# A helical minibinder against an Asgard lipoate–protein ligase

Our target is a lipoate–protein ligase from the Asgard group, or possibly one domain of it: MKKGEYKIPGGKLVRIEVETKGQKLEAIEITGDFFLHPESSLEQIELQLIGTPLGVKDLERKIKDVLKQFQAQLLGVNPRQLAECIMSTVQGK

Our starting design is a minibinder of 74 residues: NNSPAEEAERERNFRIMLRAINRAADRVFGLPGLTVEVIDRLLEAKSDFMRRRRASAEARRRAFDAFMRIARAQ

The site centres on the target's stretch from Thr31 to Glu39, which includes Asp33, Phe35 and His37, with Arg15, Glu29, Leu75 and Gly76 nearby. The binder meets it mainly with its first two helices. Every structure and every change in binding we discuss is computed by a model, and none is measured. Each variant is built on the running best and compared with it.

## The first helix and its neighbours on the target

We begin with Glu11→Arg in the binder's first helix, where the glutamate only grazes the target's Arg15. Predicted binding is reduced, and the model cannot place the variant reliably. Putting a positive charge near a target arginine may be the cause.

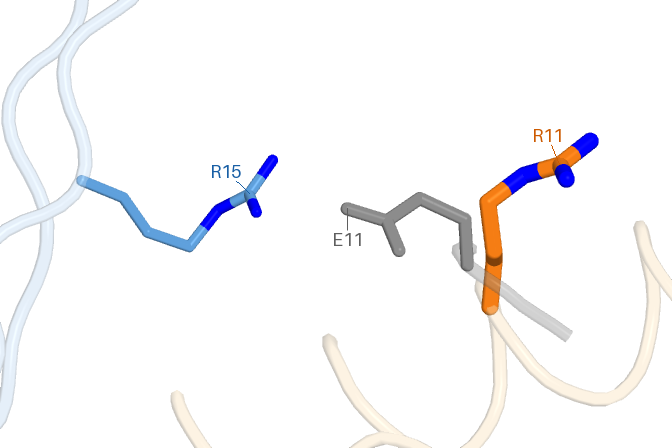
Glu11→Arg beside the target's Arg15, with the old side chain in gray, the new one in orange and the target in blue. In every panel, a dashed line is a polar contact in that particular model; the description keeps to bonds found in a majority of the models.

Further along the helix comes Phe29→Tyr. This binder ring rests against the target's Phe35, His37 and Leu75. The edit is predicted to be harmful, and the docking becomes uncertain. Tyrosine adds only a hydroxyl, so perhaps this largely nonpolar patch offers it neither room nor a partner.

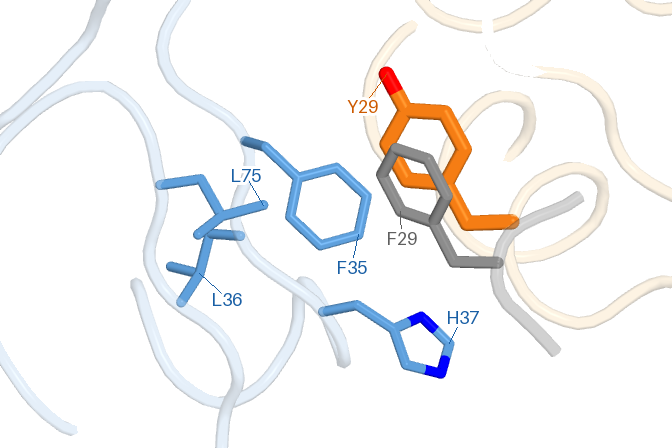
Phe29→Tyr with the target's Phe35, Leu36, His37 and Leu75.

Now consider Asp26→Met. The binder's aspartate hydrogen bonds to the target's His37 and to the backbone of Glu39, while lying against Pro38 and Glu39. The result is a predicted loss, with no dependable picture of the complex. Methionine is a poor hydrogen bond acceptor, so it probably cannot stand in for the carboxylate.

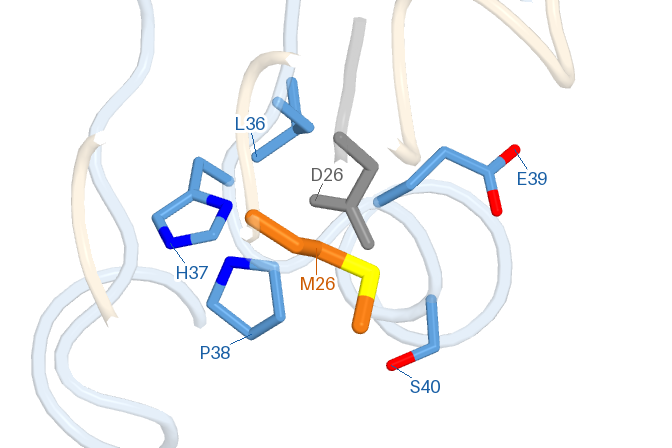
Asp26→Met, laid onto the earlier design's pose, near the target's His37, Pro38 and Glu39.

## The second helix along Gly32 to Phe35

On the binder's second helix, Ser47→Met replaces a small residue that sits against the target's Asp33 and hydrogen bonds to it. We expect reduced affinity here, and the model settles on no clear arrangement. A plausible reading is that a long, greasy side chain suits this carboxylate less well than a compact hydroxyl does.

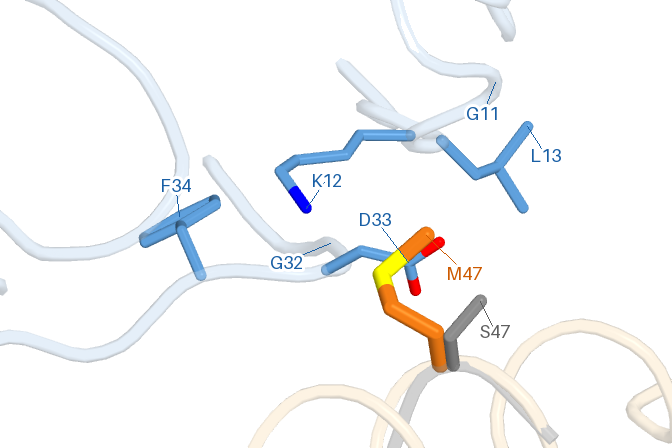
Ser47→Met, laid onto the earlier design's pose, near the target's Lys12, Leu13, Gly32 and Asp33.

Its neighbour is the site of Lys46→Arg. The binder's lysine lies along the target's Phe35 and donates hydrogen bonds to the backbone of Gly32 and Phe34. Predicted binding is reduced, and the variant's placement is doubtful. The charge is conserved, which suggests that the broad, flat guanidinium fits those backbone oxygens less well than lysine's small amino group.

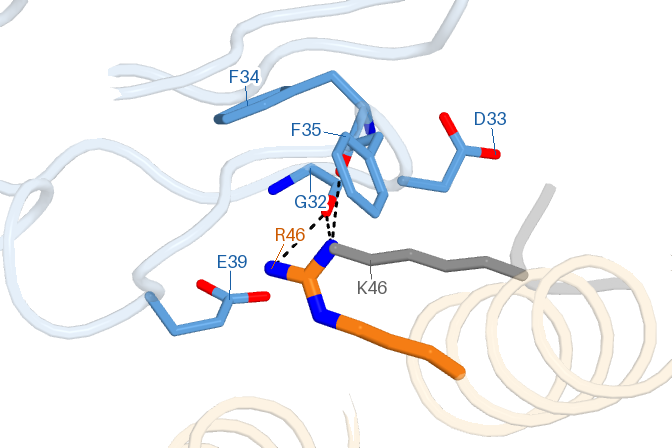
Lys46→Arg with the target's Gly32, Asp33, Phe34 and Phe35.

Lys46→Ser puts a short polar residue in place of that same link to the target's backbone and Phe35. This too is predicted to be harmful, again without a trustworthy pose. Serine is probably too short to reach. Together, the two substitutions suggest that both the length and the tip of lysine matter.

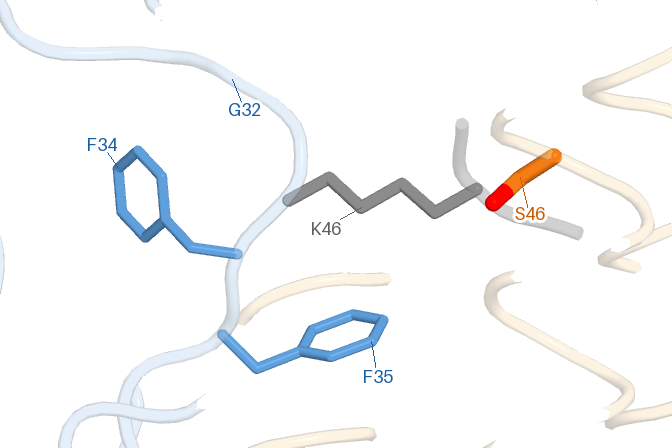
Lys46→Ser, laid onto the earlier design's pose, with the target's Gly32, Phe34 and Phe35.

One helical turn back, we have Leu43→Phe. The binder's leucine touches the target's Phe34, Phe35 and Gly76. Predicted binding is improved, and this variant becomes the running best.

The ring keeps those neighbours and also reaches the target's Lys12 and Leu75. Elsewhere, the binder's Asp26 gains a backbone hydrogen bond with His37, and its Lys46 settles against Asp33. The larger side chain seems to cover nonpolar surface that leucine leaves open.

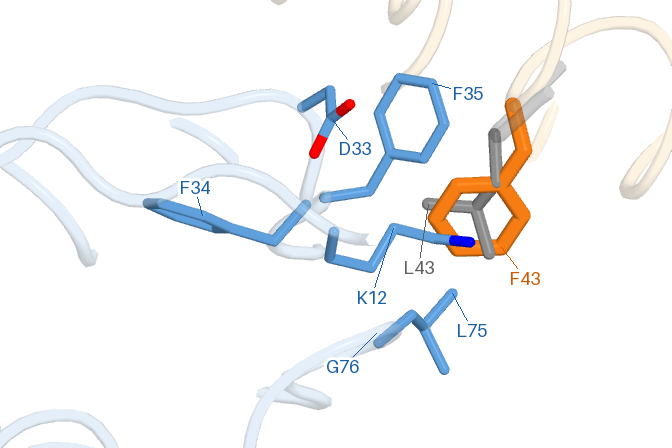
Leu43→Phe among the target's Lys12, Phe34, Phe35, Leu75 and Gly76.

Next door, Leu42→Ile alters a binder residue that leans on the target's Phe35. The predicted loss is large, and the model no longer finds a convincing complex. Isoleucine is the same size but branches closer to the backbone, so shape, or a poorer fit within the helix, may be responsible.

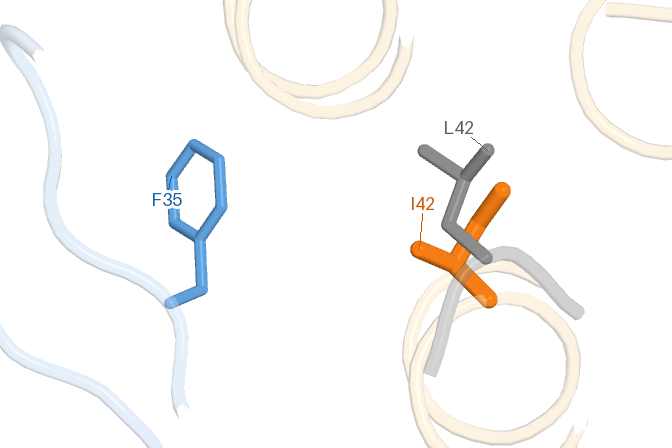
Leu42→Ile beside the target's Phe35.

## The periphery of the interface

Arg19→His changes a residue in the binder's first helix that has no consistent contact with the target. The edit is expected to reduce affinity sharply, and the binding mode is left unresolved. The contacts do not explain this, though arginine might help through helix stability or longer-range attraction to acidic target residues.

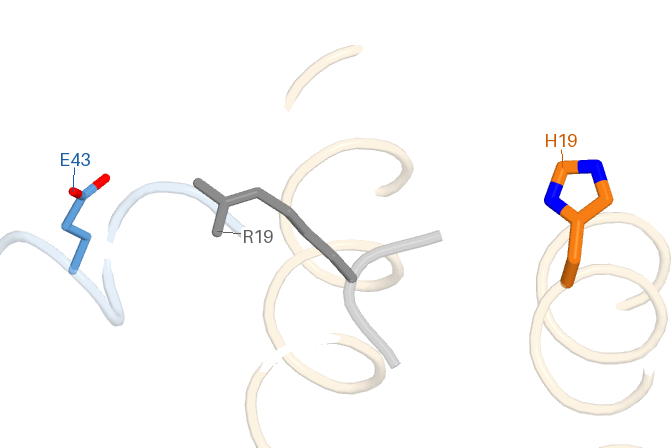
Arg19→His, laid onto the earlier design's pose, with the target's Glu43.

Ser3→Asn lies in the loop at the binder's N-terminus, where the serine also makes no lasting contact with the target. It is predicted to be helpful, so Asn3 joins Phe43 in the running best. The asparagine stays off the target as well, and the interface offers no explanation for the gain.

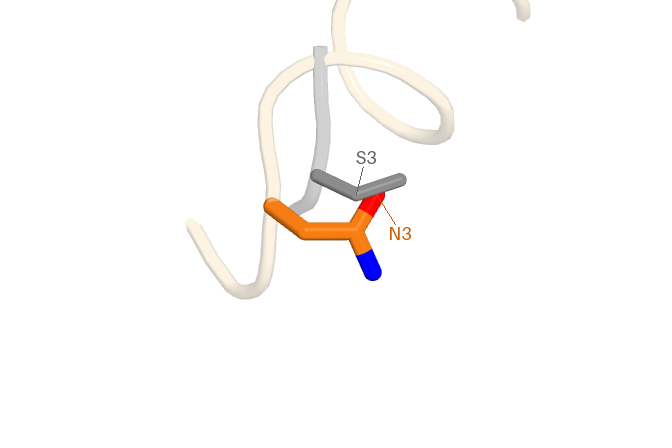
Ser3→Asn, with no target residue close enough to be drawn.

## The surface around Thr31

Back in the binder's first helix, take Leu18→Met. In the running best, this leucine rests on the target's Thr31. Predicted binding is reduced.

Methionine gives up Thr31 and merely brushes Gly32. The binder's Arg15 moves against the target's Glu29, but also near the like-charged target Arg15, and the backbone hydrogen bond between binder Asp26 and target His37 disappears. A flexible, unbranched chain apparently covers this surface less well.

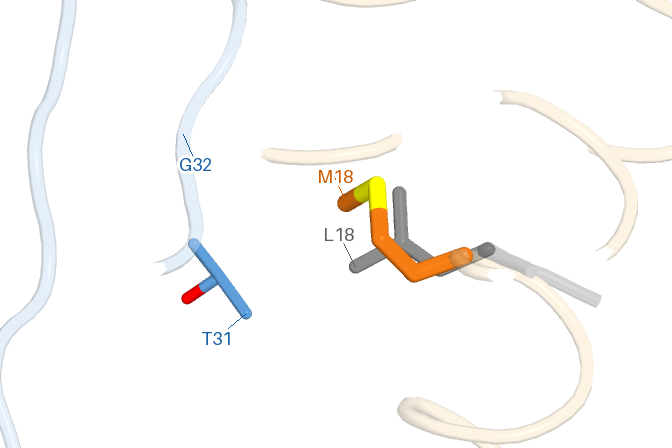
Leu18→Met with the target's Thr31 and Gly32.

Leu18→Phe replaces the same leucine on Thr31 with an aromatic ring. This brings a large predicted gain, and we carry Phe18 forward with Asn3 and Phe43.

The ring holds on to Thr31 and extends to the target's Leu42. Around it, the binder's Met50 now lies against Thr31, its Arg53 hydrogen bonds to Thr31, and its Arg15 rests on Glu29. The Asp26 backbone bond to His37 is lost here too, so that bond appears dispensable. A broad, rigid side chain probably bridges the two target residues and helps its neighbours seat themselves.

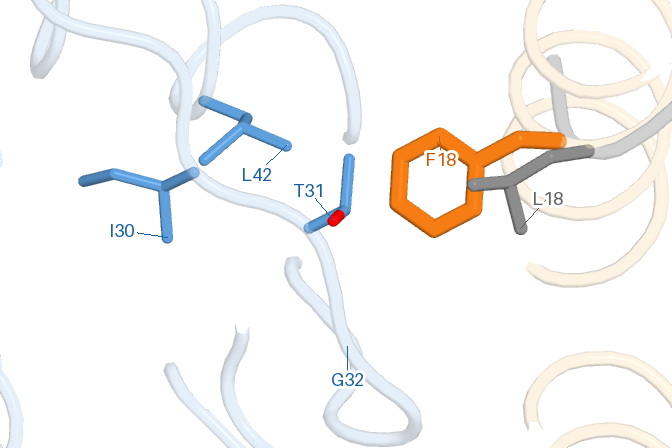
Leu18→Phe with the target's Ile30, Thr31, Gly32 and Leu42.

Phe18→Ser then exchanges that ring, which spans the target's Thr31 and Leu42, for a small hydroxyl-bearing residue. Predicted binding is greatly reduced, and no reliable docking emerges. Serine presumably leaves a gap, consistent with a position that prefers nonpolar bulk in the right shape.

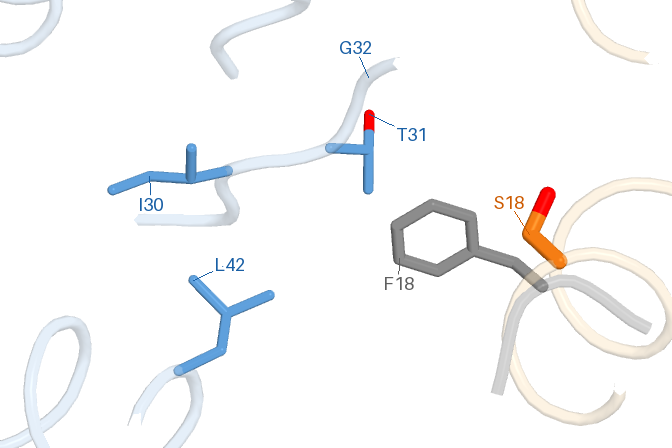
Phe18→Ser with the target's Ile30, Thr31, Gly32 and Leu42.

## From Phe35 and Asp33 across to the target's Arg15

We return to the binder's own Leu42, which leans on the target's Phe35, with Leu42→Phe. The edit is predicted to be very harmful.

The new ring still touches Phe35, but the binder's Phe29 loses contact with the target's Leu75. The extra bulk may disturb the cluster around Phe35. With isoleucine also faring badly, this position seems to need leucine's particular shape.

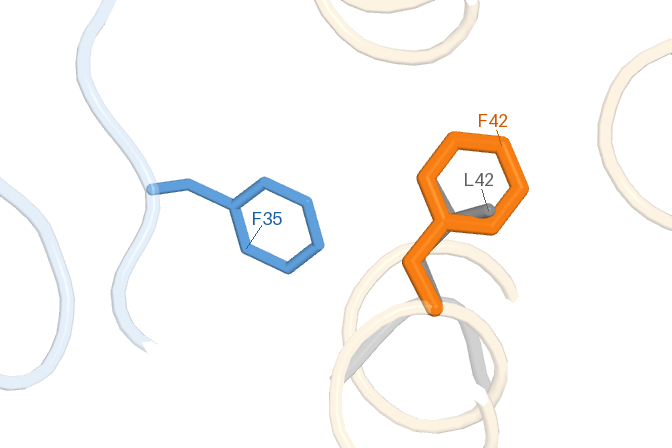
The binder's Leu42→Phe beside the target's Phe35.

Ser47→Asp revisits the binder serine that hydrogen bonds to the target's Asp33. We see a large predicted loss, with the binder's position left in doubt. Aspartate likely sets one negative charge against another. Like methionine, it also cannot donate the hydrogen bond that serine does.

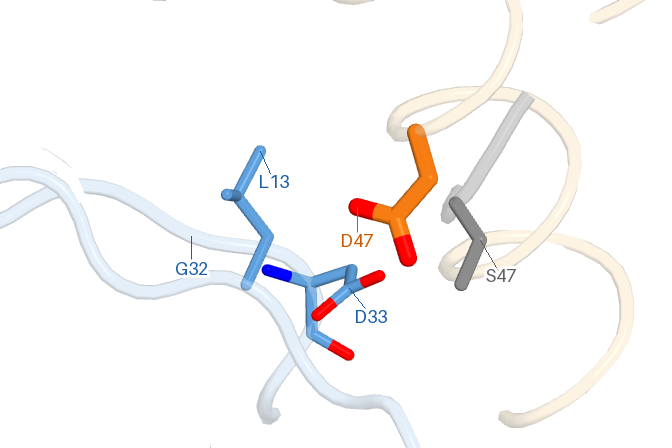
Ser47→Asp, laid onto the earlier design's pose, with the target's Leu13, Gly32 and Asp33.

In the loop after the binder's second helix, we make Arg53→Met. The arginine hydrogen bonds to the target's Thr31 and lies against the target's Arg15, despite their shared charge. Affinity is expected to fall steeply.

Methionine touches the target's Glu5 and Arg15 but makes no bond to Thr31. The binder's Glu11 gains a salt bridge and its Phe14 a contact with the target's Arg15, while the binder's Arg15 comes near that same positive charge. Further away, binder Arg23 leaves Glu39, and binder Lys46 and Ser47 no longer rest against Asp33. The interface seems to shift, suggesting that Arg53's hold on Thr31 is worth more than relief from its repulsion.

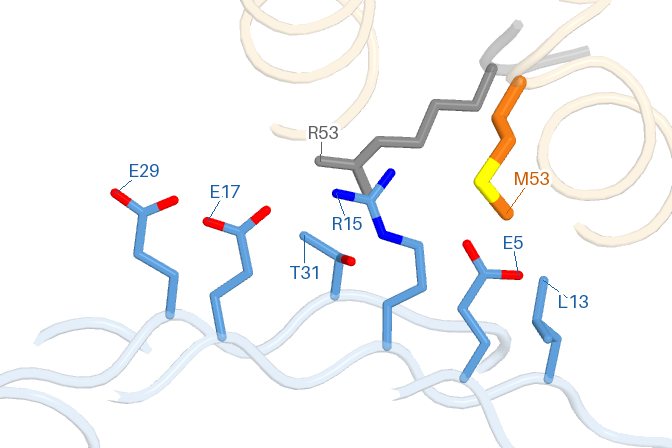
Arg53→Met with the target's Glu5, Arg15, Glu29 and Thr31.

## The whole interface

The best design overall carries Ser3→Asn + Leu18→Phe + Leu43→Phe: NNNPAEEAERERNFRIMFRAINRAADRVFGLPGLTVEVIDRLFEAKSDFMRRRRASAEARRRAFDAFMRIARAQ

Its predicted binding is greatly improved over the start, and the model is confident about the interface.

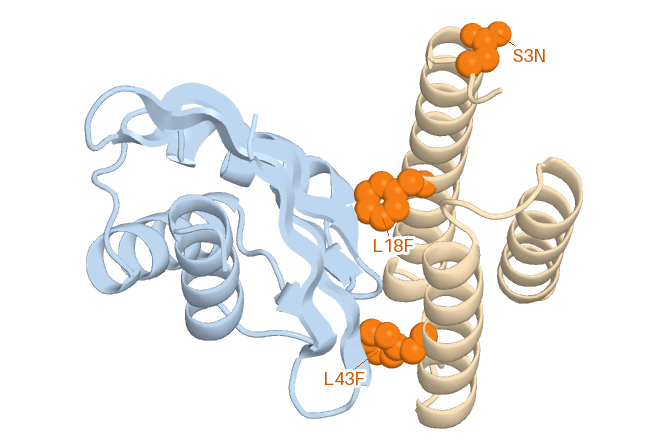
The final complex, with the target in pale blue, the binder in pale orange and the side chains that differ from the start as orange spheres.

So what does this target want? The predictions favor a nonpolar cluster around its Phe35, supplied by the binder's Phe29, Leu42 and Phe43, with Ala25 and Phe67 alongside, though those two are untested. They also favor a phenylalanine at binder position 18, spanning the target's Thr31 and Leu42. Aromatic bulk is predicted to help at 18 and 43, where it reaches more of the target, whereas binder position 42 is best left as leucine.

Around that core, the predictions favor specific polar partners on the binder: Asp26 for His37 and the Glu39 backbone, Lys46 for the backbone of Gly32 and Phe34, Ser47 for Asp33, and Arg53 for Thr31. They also prefer Asn3 and Arg19, for reasons the contacts do not reveal.

They argue against methionine in place of a hydrogen bonding side chain, a negative charge facing the target's Asp33, and arginine at binder position 11. Even modest changes, such as tyrosine at binder position 29, isoleucine at 42 or arginine at 46, are expected to cost affinity.